Substitutions in a minibinder against a PaaI family thioesterase

The target was a PaaI family thioesterase from Eubacteriales, possibly one domain of a larger protein. Its site combined strands bearing charged side chains with loops containing several glycines.

Target sequence: MDEKNRTGLTESAEEGGTFADAWKHGKEPGTGPEDFRKLVGFEIVERGMGYAKGELAVKPCHLNVLGVIHGGVLFTIADTTSGAAASAGRPYAVPTVNGSINYLKAGKNTEKIIAEAEEIKNGRNFSVCVCSIYDDRGELLATTTMTFFHLMPPAGQ

Starting minibinder, 93 residues: SIRAELEELLARGRGVMTNKDMKEVLKRLRAAIPSEKLKKMIQRLLNSDSLADDAPPDDAFNQFEFLMKQVISELAVAVHREVLARAEARARQ

This is the structural model for those sequences.
């Protein structure tokens, strides 16, 4: 999971520390009381080599004034789910470098959205993932392409 | 026996297996496993730069190990489901 790549190196990282240590302010990534993953409410429900599935139970806070799921929510679950796929078998962070999203259908009248991510390129320094997001009726709401950098730790870590 | 071979490779393989060794195991596994999902995962790893002959062997083994553990887990689940299904069928007699 990659928080430091959305903000770069954080002020919370000690000099001489690692990028991984910067993410551990709440003890573990994704476990702090104000964890963005928990705040949004999505879960990674399946993960394998180059694959992940995420789910979100839709709440009013995810909707705009028209009752449509905010595009940022869709991007968020796609980014996190794709990152989970890209991180499989990698004991280091895989920060997001680039993300492209196509919003194909308004997310409306649904209690759940499902994201399915596949790593289509397992490179030496980069991963590329595609992700499709569906509503609870199987309608395709959005697609993404995400690129992740393999941020290998310094020697001795 | 596929399971047993994979478990032995994982226990003893880090620092011993070359990237070519890992690729050979993956090719044999792909040929033997009926699951199309697993075959696809294996093929993606075989095509990756992470297993290229000049890729860092420890990184290559991390990827190999993750996939092998996933294969082992899915094989165990399939056997367990079959055992349970047969036990349930007998209990309904």
């Amino acid at each position: 999971m990659d928080e430091k790549n959305r903000t770069g190196l954080t002020e919370s990282a000690e000099e001489g520390g690692t990028f991984a240590d910067a993410w551990k302010h709440g003890k573990e990534p994704g476990t702090g009381p104000e964890d963005f993953r928990k705040l949004v409410g999505f879960e990674i429900v399946e993960r394998g080599m180059g694959y992940a599935k995420g789910e979100l139970a839709v709440k009013p806070c995810h909707l705009n004034v028209l009752g449509v799921i905010h595009g940022g929510v869709l991007f968020t679950i796609a980014d996190t789910t794709s990152g989970a796929a890209a991180s499989a078998g990698r004991p280091y962070a895989v920060p997001t470098v680039n993300g492209s999203i196509n919003y194909l259908k308004a997310g409306k009248n649904t209690e759940k959205i499902i994201a399915e991510a596949e790593e289509i390129k397992n490179g030496r320094n980069f991963s590329v993932c595609v992700c499709s997001i569906y509503d609870d009726r199987g309608e395709l709401l959005a697609t993404t392409t995400m690129t992740f950098f393999h941020l290998m730790p310094p020697a001795g870590q | 026996s596929i399971r047993a071979e994979l478990e032995e490779l994982l226990a003893r393989g880090r620092g011993v297996m070359t990237n070519k060794d890992m690729k050979e195991v993956l090719k044999r596994l792909r040929a033997a496993i009926p699951s199309e999902k697993l075959k696809k995962m294996i093929q993606r790893l075989l095509n990756s730069d992470s297993l290229a002959d000049d890729a860092p062997p420890d990184d290559a083994f991390n990827q190999f190990e993750f996939l092998m553990k996933q294969v082992i887990s899915e094989l165990a689940v399939a056997v367990h489901r079959e055992v349970l299904a047969r036990a349930e069928a007998r209990a309904r007699q």

All structures and outcomes here were computed, not measured, and real binding may differ.

Initially, the binder's third helix paired Lys37 with target Glu46, and Lys40 and Arg44 with target Glu118. The following loop ran along target Lys121 to Arg124, and the fourth helix covered target Gly48, Met49, Ala88 and Gly89. Each mutant was built from and compared with the baseline, the best design so far. Substitutions always refer to the binder.

As predicted, Asp59Ser/Phe66Leu would make binding weaker. In the fourth helix, Phe66 had rested on target Gly48, Met49, Ala88 and Gly89, while Asp59 grazed target Met152. Glycines leave backbone exposed for a flat ring to cover, which leucine may do less well. The mutant could not be placed reliably, so its new contacts were unknown.

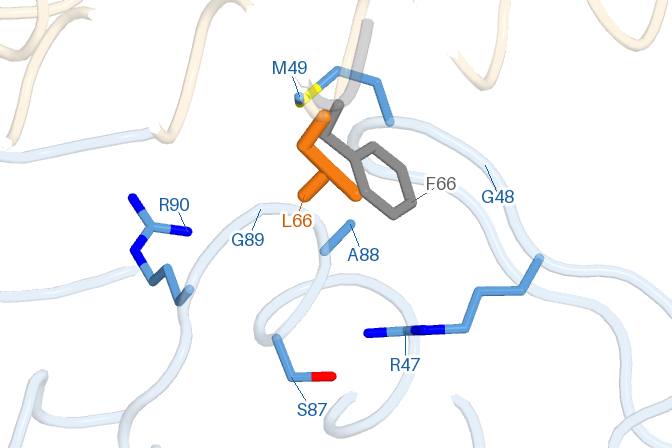
Phe66Leu overlaid near target Gly48, Met49, Ala88 and Gly89, with the old side chain gray, the new one orange and target residues blue. Throughout, dashed lines are the polar contacts of just the one model drawn; some don't hold up in repeat predictions, and the text doesn't count them.

Given Arg44Glu/Leu45Arg/Ser50Asp/Asn62Tyr, the model expected diminished binding. Arg44 had formed a salt bridge with target Glu118, and Ser50 a hydrogen bond with target Asn122; the other two positions made only glancing contact. No dependable pose emerged, but placing an acid opposite an acid plausibly contributed.

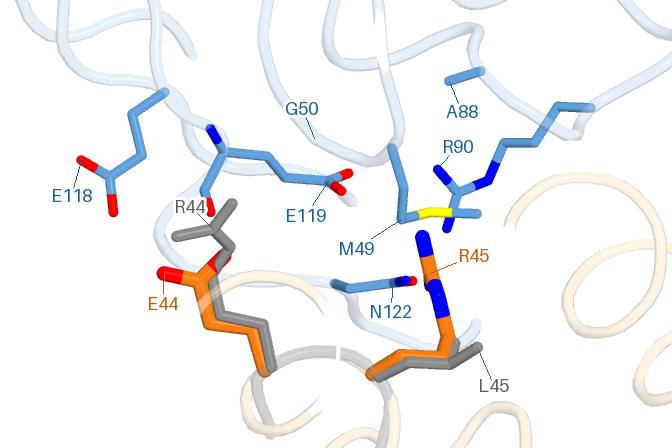
Arg44Glu/Leu45Arg overlaid near target Glu118, Glu119 and Asn122.

Gln63Ser/Leu67Ile amounted to a predicted downgrade in binding. Both original residues had leaned on target Met49, and Gln63 had hydrogen-bonded to target Asn122 and the backbone of target Ala88 and Gly89. Serine was probably too short to span those partners, and isoleucine branches closer to the helix, though the new arrangement was uncertain.

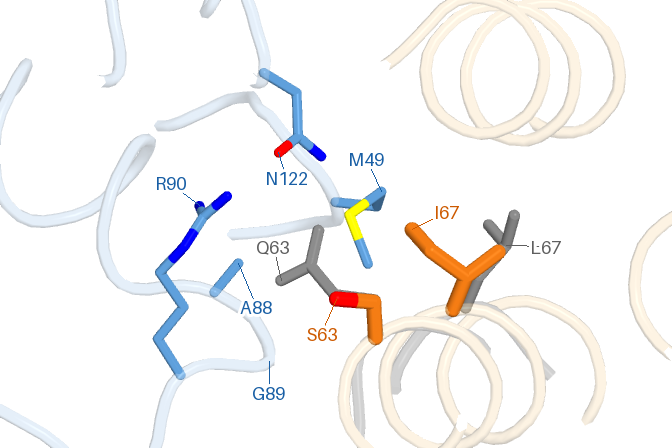
Gln63Ser/Leu67Ile overlaid near target Met49, Gly89 and Asn122.

Modelled with the target, Lys40Glu/Arg44His/Asp49Gly/Asn62Asp seemed a weaker binder. It replaced both basic partners of target Glu118, along with the loop aspartate that paired with target Lys121. Lost charge pairing was a likely cause, but there was no trustworthy pose to check. The starting design remained the baseline.

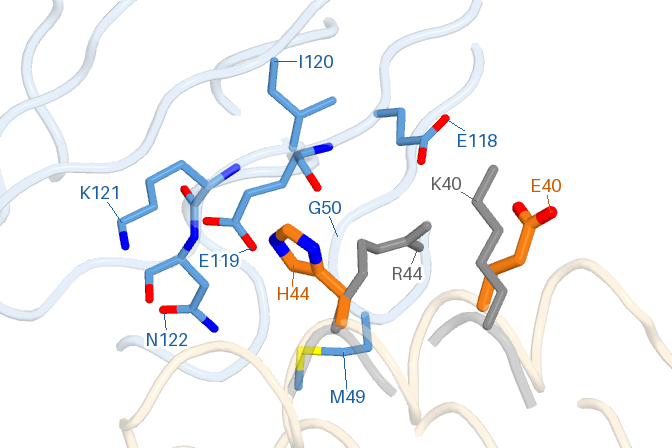
Lys40Glu/Arg44His overlaid near target Glu118 and Glu119.

On the prediction, Ser48Ala/Pro56Tyr would make binding stronger. In the loop, Ala48 sat against target Asn122 as serine had. Pro56 had lacked a steady partner, whereas Tyr56 lay against target Arg124, whose flat, charged end suits an aromatic ring. Elsewhere, Asp59 gained a hydrogen bond to target Tyr92, and Gln63 traded its bond to target Ala88 for packing against target Gly89. Neither substitution was tested alone, and both entered the baseline.

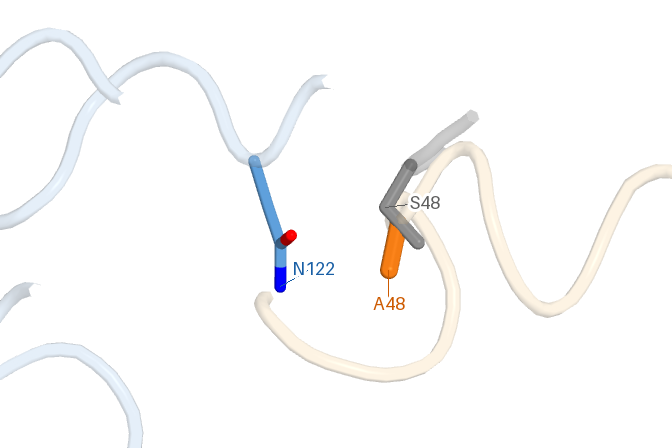
Ser48Ala beside target Asn122.

With Ala48Leu/Asp49Tyr/Gln63Ser/Leu67Val, the model expected greatly diminished binding. The substitutions removed the acid facing target Lys121, enlarged one neighbour of target Asn122, shortened another, and trimmed a side chain touching target Met49. The binder's position became uncertain, perhaps through crowding in the loop and gaps along the helix.

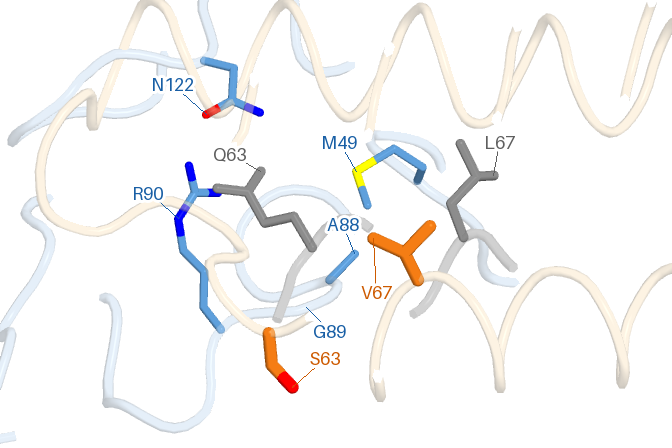
Gln63Ser/Leu67Val overlaid near target Met49, Gly89 and Asn122.

Arg44Asn/Phe66Gln was a large downgrade to predicted binding. In this baseline, Arg44 reached both target Glu118 and the backbone of target Met49. Asparagine lacks that length and charge, while glutamine at 66 offered a polar amide in place of a ring. Either could explain why no convincing complex emerged.

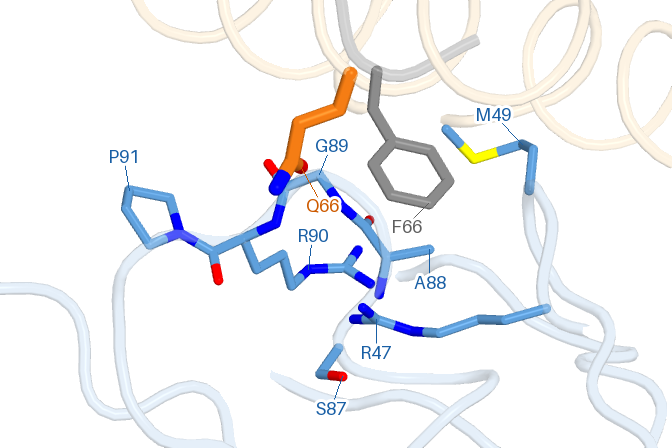
Phe66Gln overlaid near target Met49, Ala88 and Gly89.

The modelled Asp58Leu/Gln63Met mutant appeared to bind far more weakly. Asp58 had no lasting contact, whereas Gln63 had hydrogen-bonded to target Asn122. Methionine has similar length but no amide, suggesting that polarity mattered as well as reach. The pose was unresolved, however, and losing an aspartate near the helix's start could also have hurt.

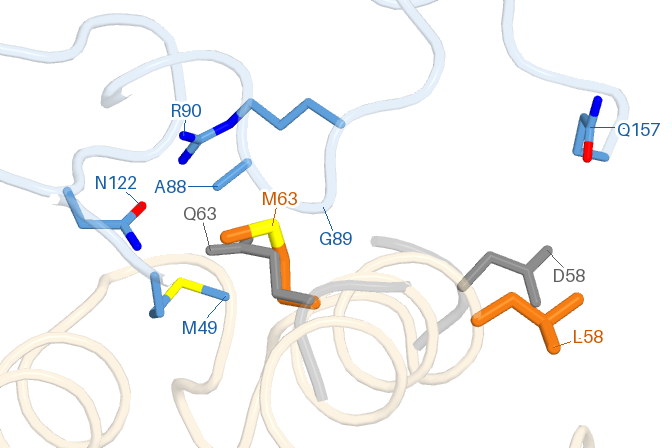
Asp58Leu/Gln63Met overlaid near target Gly89, Asn122 and Gln157.

Arg44Val/Asp49Ser/Gln63Val/Gln70Met was predicted to make binding much weaker. Gln70 had only brushed the target, but the other three had supplied polar partners for target Glu118, Lys121 and Asn122. Short, uncharged replacements probably could not maintain that network, and the model settled on no clear placement.

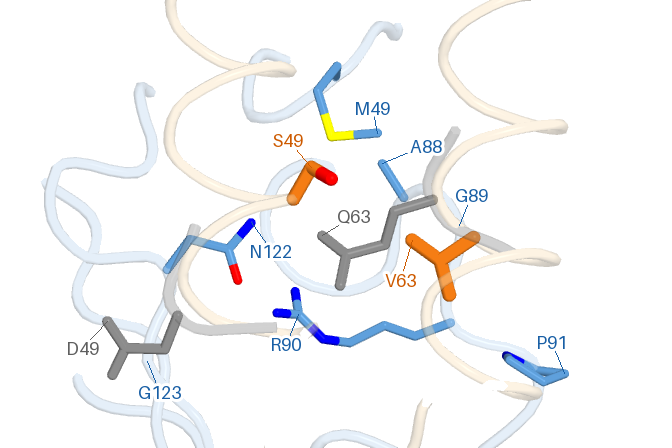
Asp49Ser/Gln63Val overlaid near target Gly89, Asn122 and Gly123.

Given Ala32Glu/Asn62Phe, the expected binding fell sharply. Ala32, in the second helix, had no regular target contact, while Asn62 had rested on target Pro91. The ring may have been too bulky there, or glutamate may have disturbed the binder's fold; without a reliable pose, the cause stayed open.

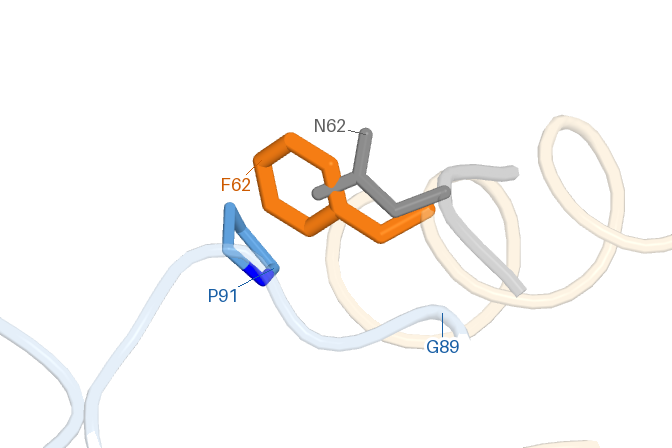
Asn62Phe beside target Gly89 and Pro91.

Lys20Arg/Asp49Glu/Ala52Glu/His80Leu counted as an upgrade to computed binding. Like aspartate, Glu49 paired with target Lys121 and hydrogen-bonded to the backbone of target Asn122 and Arg124, though it no longer packed against the latter. The other three positions had no steady contact before or after, and Asp59 gained packing against target Tyr92. These small shifts did not clearly explain the gain. All four substitutions were carried forward.

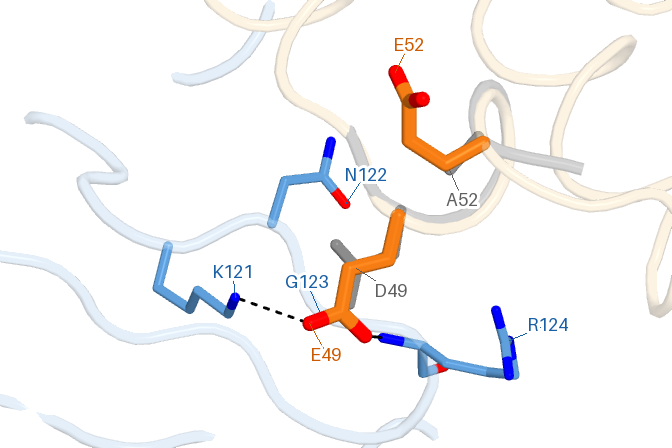
Asp49Glu/Ala52Glu with target Lys121, Asn122, Gly123 and Arg124.

In the model, Glu49Trp/Phe66Val looked a far weaker binder. Tryptophan could not form the salt bridge to target Lys121, and valine offered much less surface to the patch around target Gly48 and Gly89. Both losses plausibly mattered, although the new contacts could not be established.

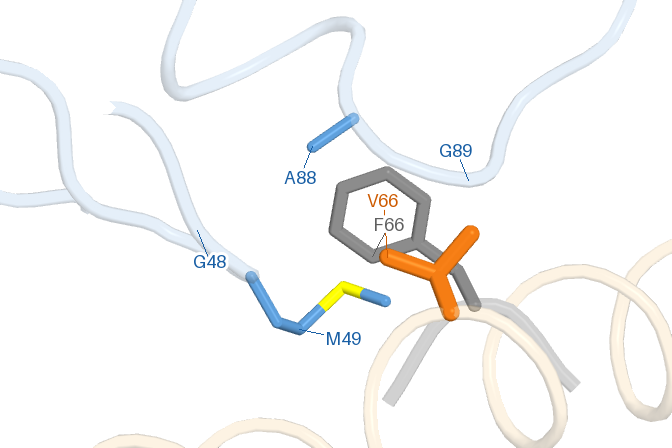
Phe66Val beside target Gly48, Met49, Ala88 and Gly89.

According to the prediction, Ala48His/Asn62Leu would make binding much weaker. Ala48 had fitted against target Asn122, and Asn62 against target Pro91. The mutant's placement was doubtful, but histidine, like leucine earlier, may have been too large for position 48, while position 62 lost a compact polar group.

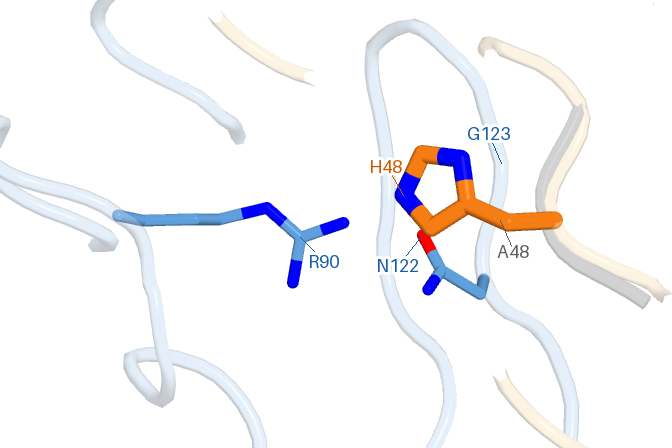
Ala48His overlaid near target Arg90, Asn122 and Gly123.

For Asp59Asn/Phe66His, the model expected severely diminished binding. Asp59 had hydrogen-bonded to target Tyr92, and a neutral amide generally accepts such bonds less strongly. Histidine kept a ring at 66, but a smaller, more polar one that may have suited target Met49 and its neighbours poorly. No secure pose distinguished these explanations.

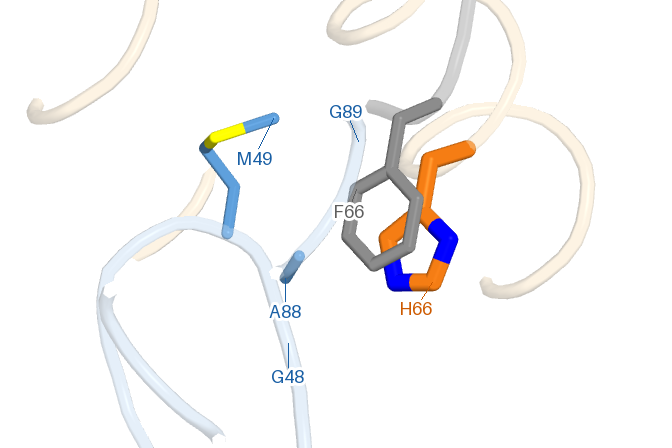
Phe66His beside target Gly48, Met49, Ala88 and Gly89.

Arg30Tyr/Pro57Leu represented a predicted upgrade to binding. Neither position steadily touched the target before or after. However, Glu49 gained a salt bridge to target Arg124, Asp53 packed against that arginine, and Tyr56 hydrogen-bonded to target Asn125. Replacing the proline at the start of the fourth helix may have let the adjoining loop settle, though an effect from Tyr30 in the second helix was also possible. Both joined the baseline.

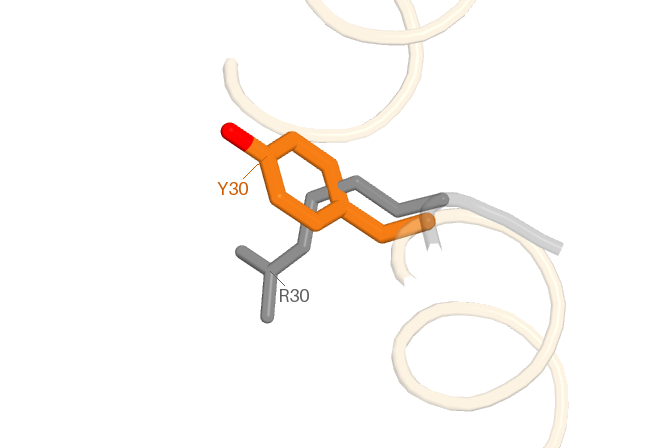
Arg30Tyr, with no target residue near enough to draw.

Modelled in complex, Arg44Met/Asp59Trp seemed a much weaker binder. Methionine retained a long side chain but no charge for target Glu118. Tryptophan put bulk where Asp59 had nestled against target Tyr92 and Met152. Lost polar bonds and crowding were both plausible, with the resulting geometry uncertain.

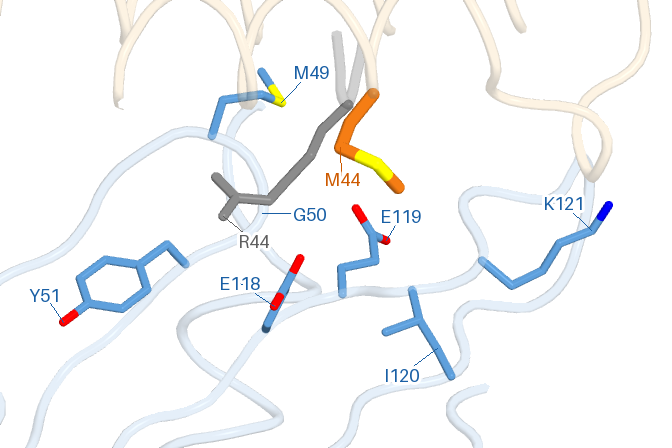
Arg44Met overlaid near target Met49, Gly50 and Glu118.

The best design carried Lys20Arg/Arg30Tyr/Ser48Ala/Asp49Glu/Ala52Glu/Pro56Tyr/Pro57Leu/His80Leu. It was predicted to bind far better than the start, with a confidently modelled interface.

Final sequence: SIRAELEELLARGRGVMTNRDMKEVLKRLYAAIPSEKLKKMIQRLLNAESLEDDAYLDDAFNQFEFLMKQVISELAVAVLREVLARAEARARQ

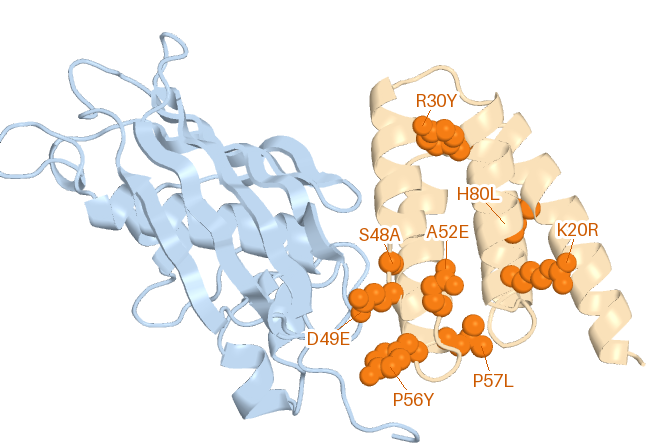
The final complex, with the target pale blue, the binder pale orange and side chains differing from the start as orange spheres.

The predictions favored complementary charges: Lys37 and Arg44 on the binder facing target Glu46 and Glu118, and acids at 49 and 53 facing the target's Lys121 to Arg124 stretch. In the binder's loop, they also favored a small residue at 48 and tyrosine at 56, against target Arg124 and Asn125. Along the fourth helix, they favored Phe66 over the target's glycine-rich patch, Leu67 on target Met49, and polar Asp59, Asn62 and Gln63 meeting target Tyr92, Pro91 and Asn122, respectively.

Predicted binding suffered in mutants that removed the native charge at 44, 49 or 59, put bulk at 48 or hydrophobic groups at 62, or replaced Gln63 or Phe66. Because substitutions always came in groups, each of these preferences remained an inference.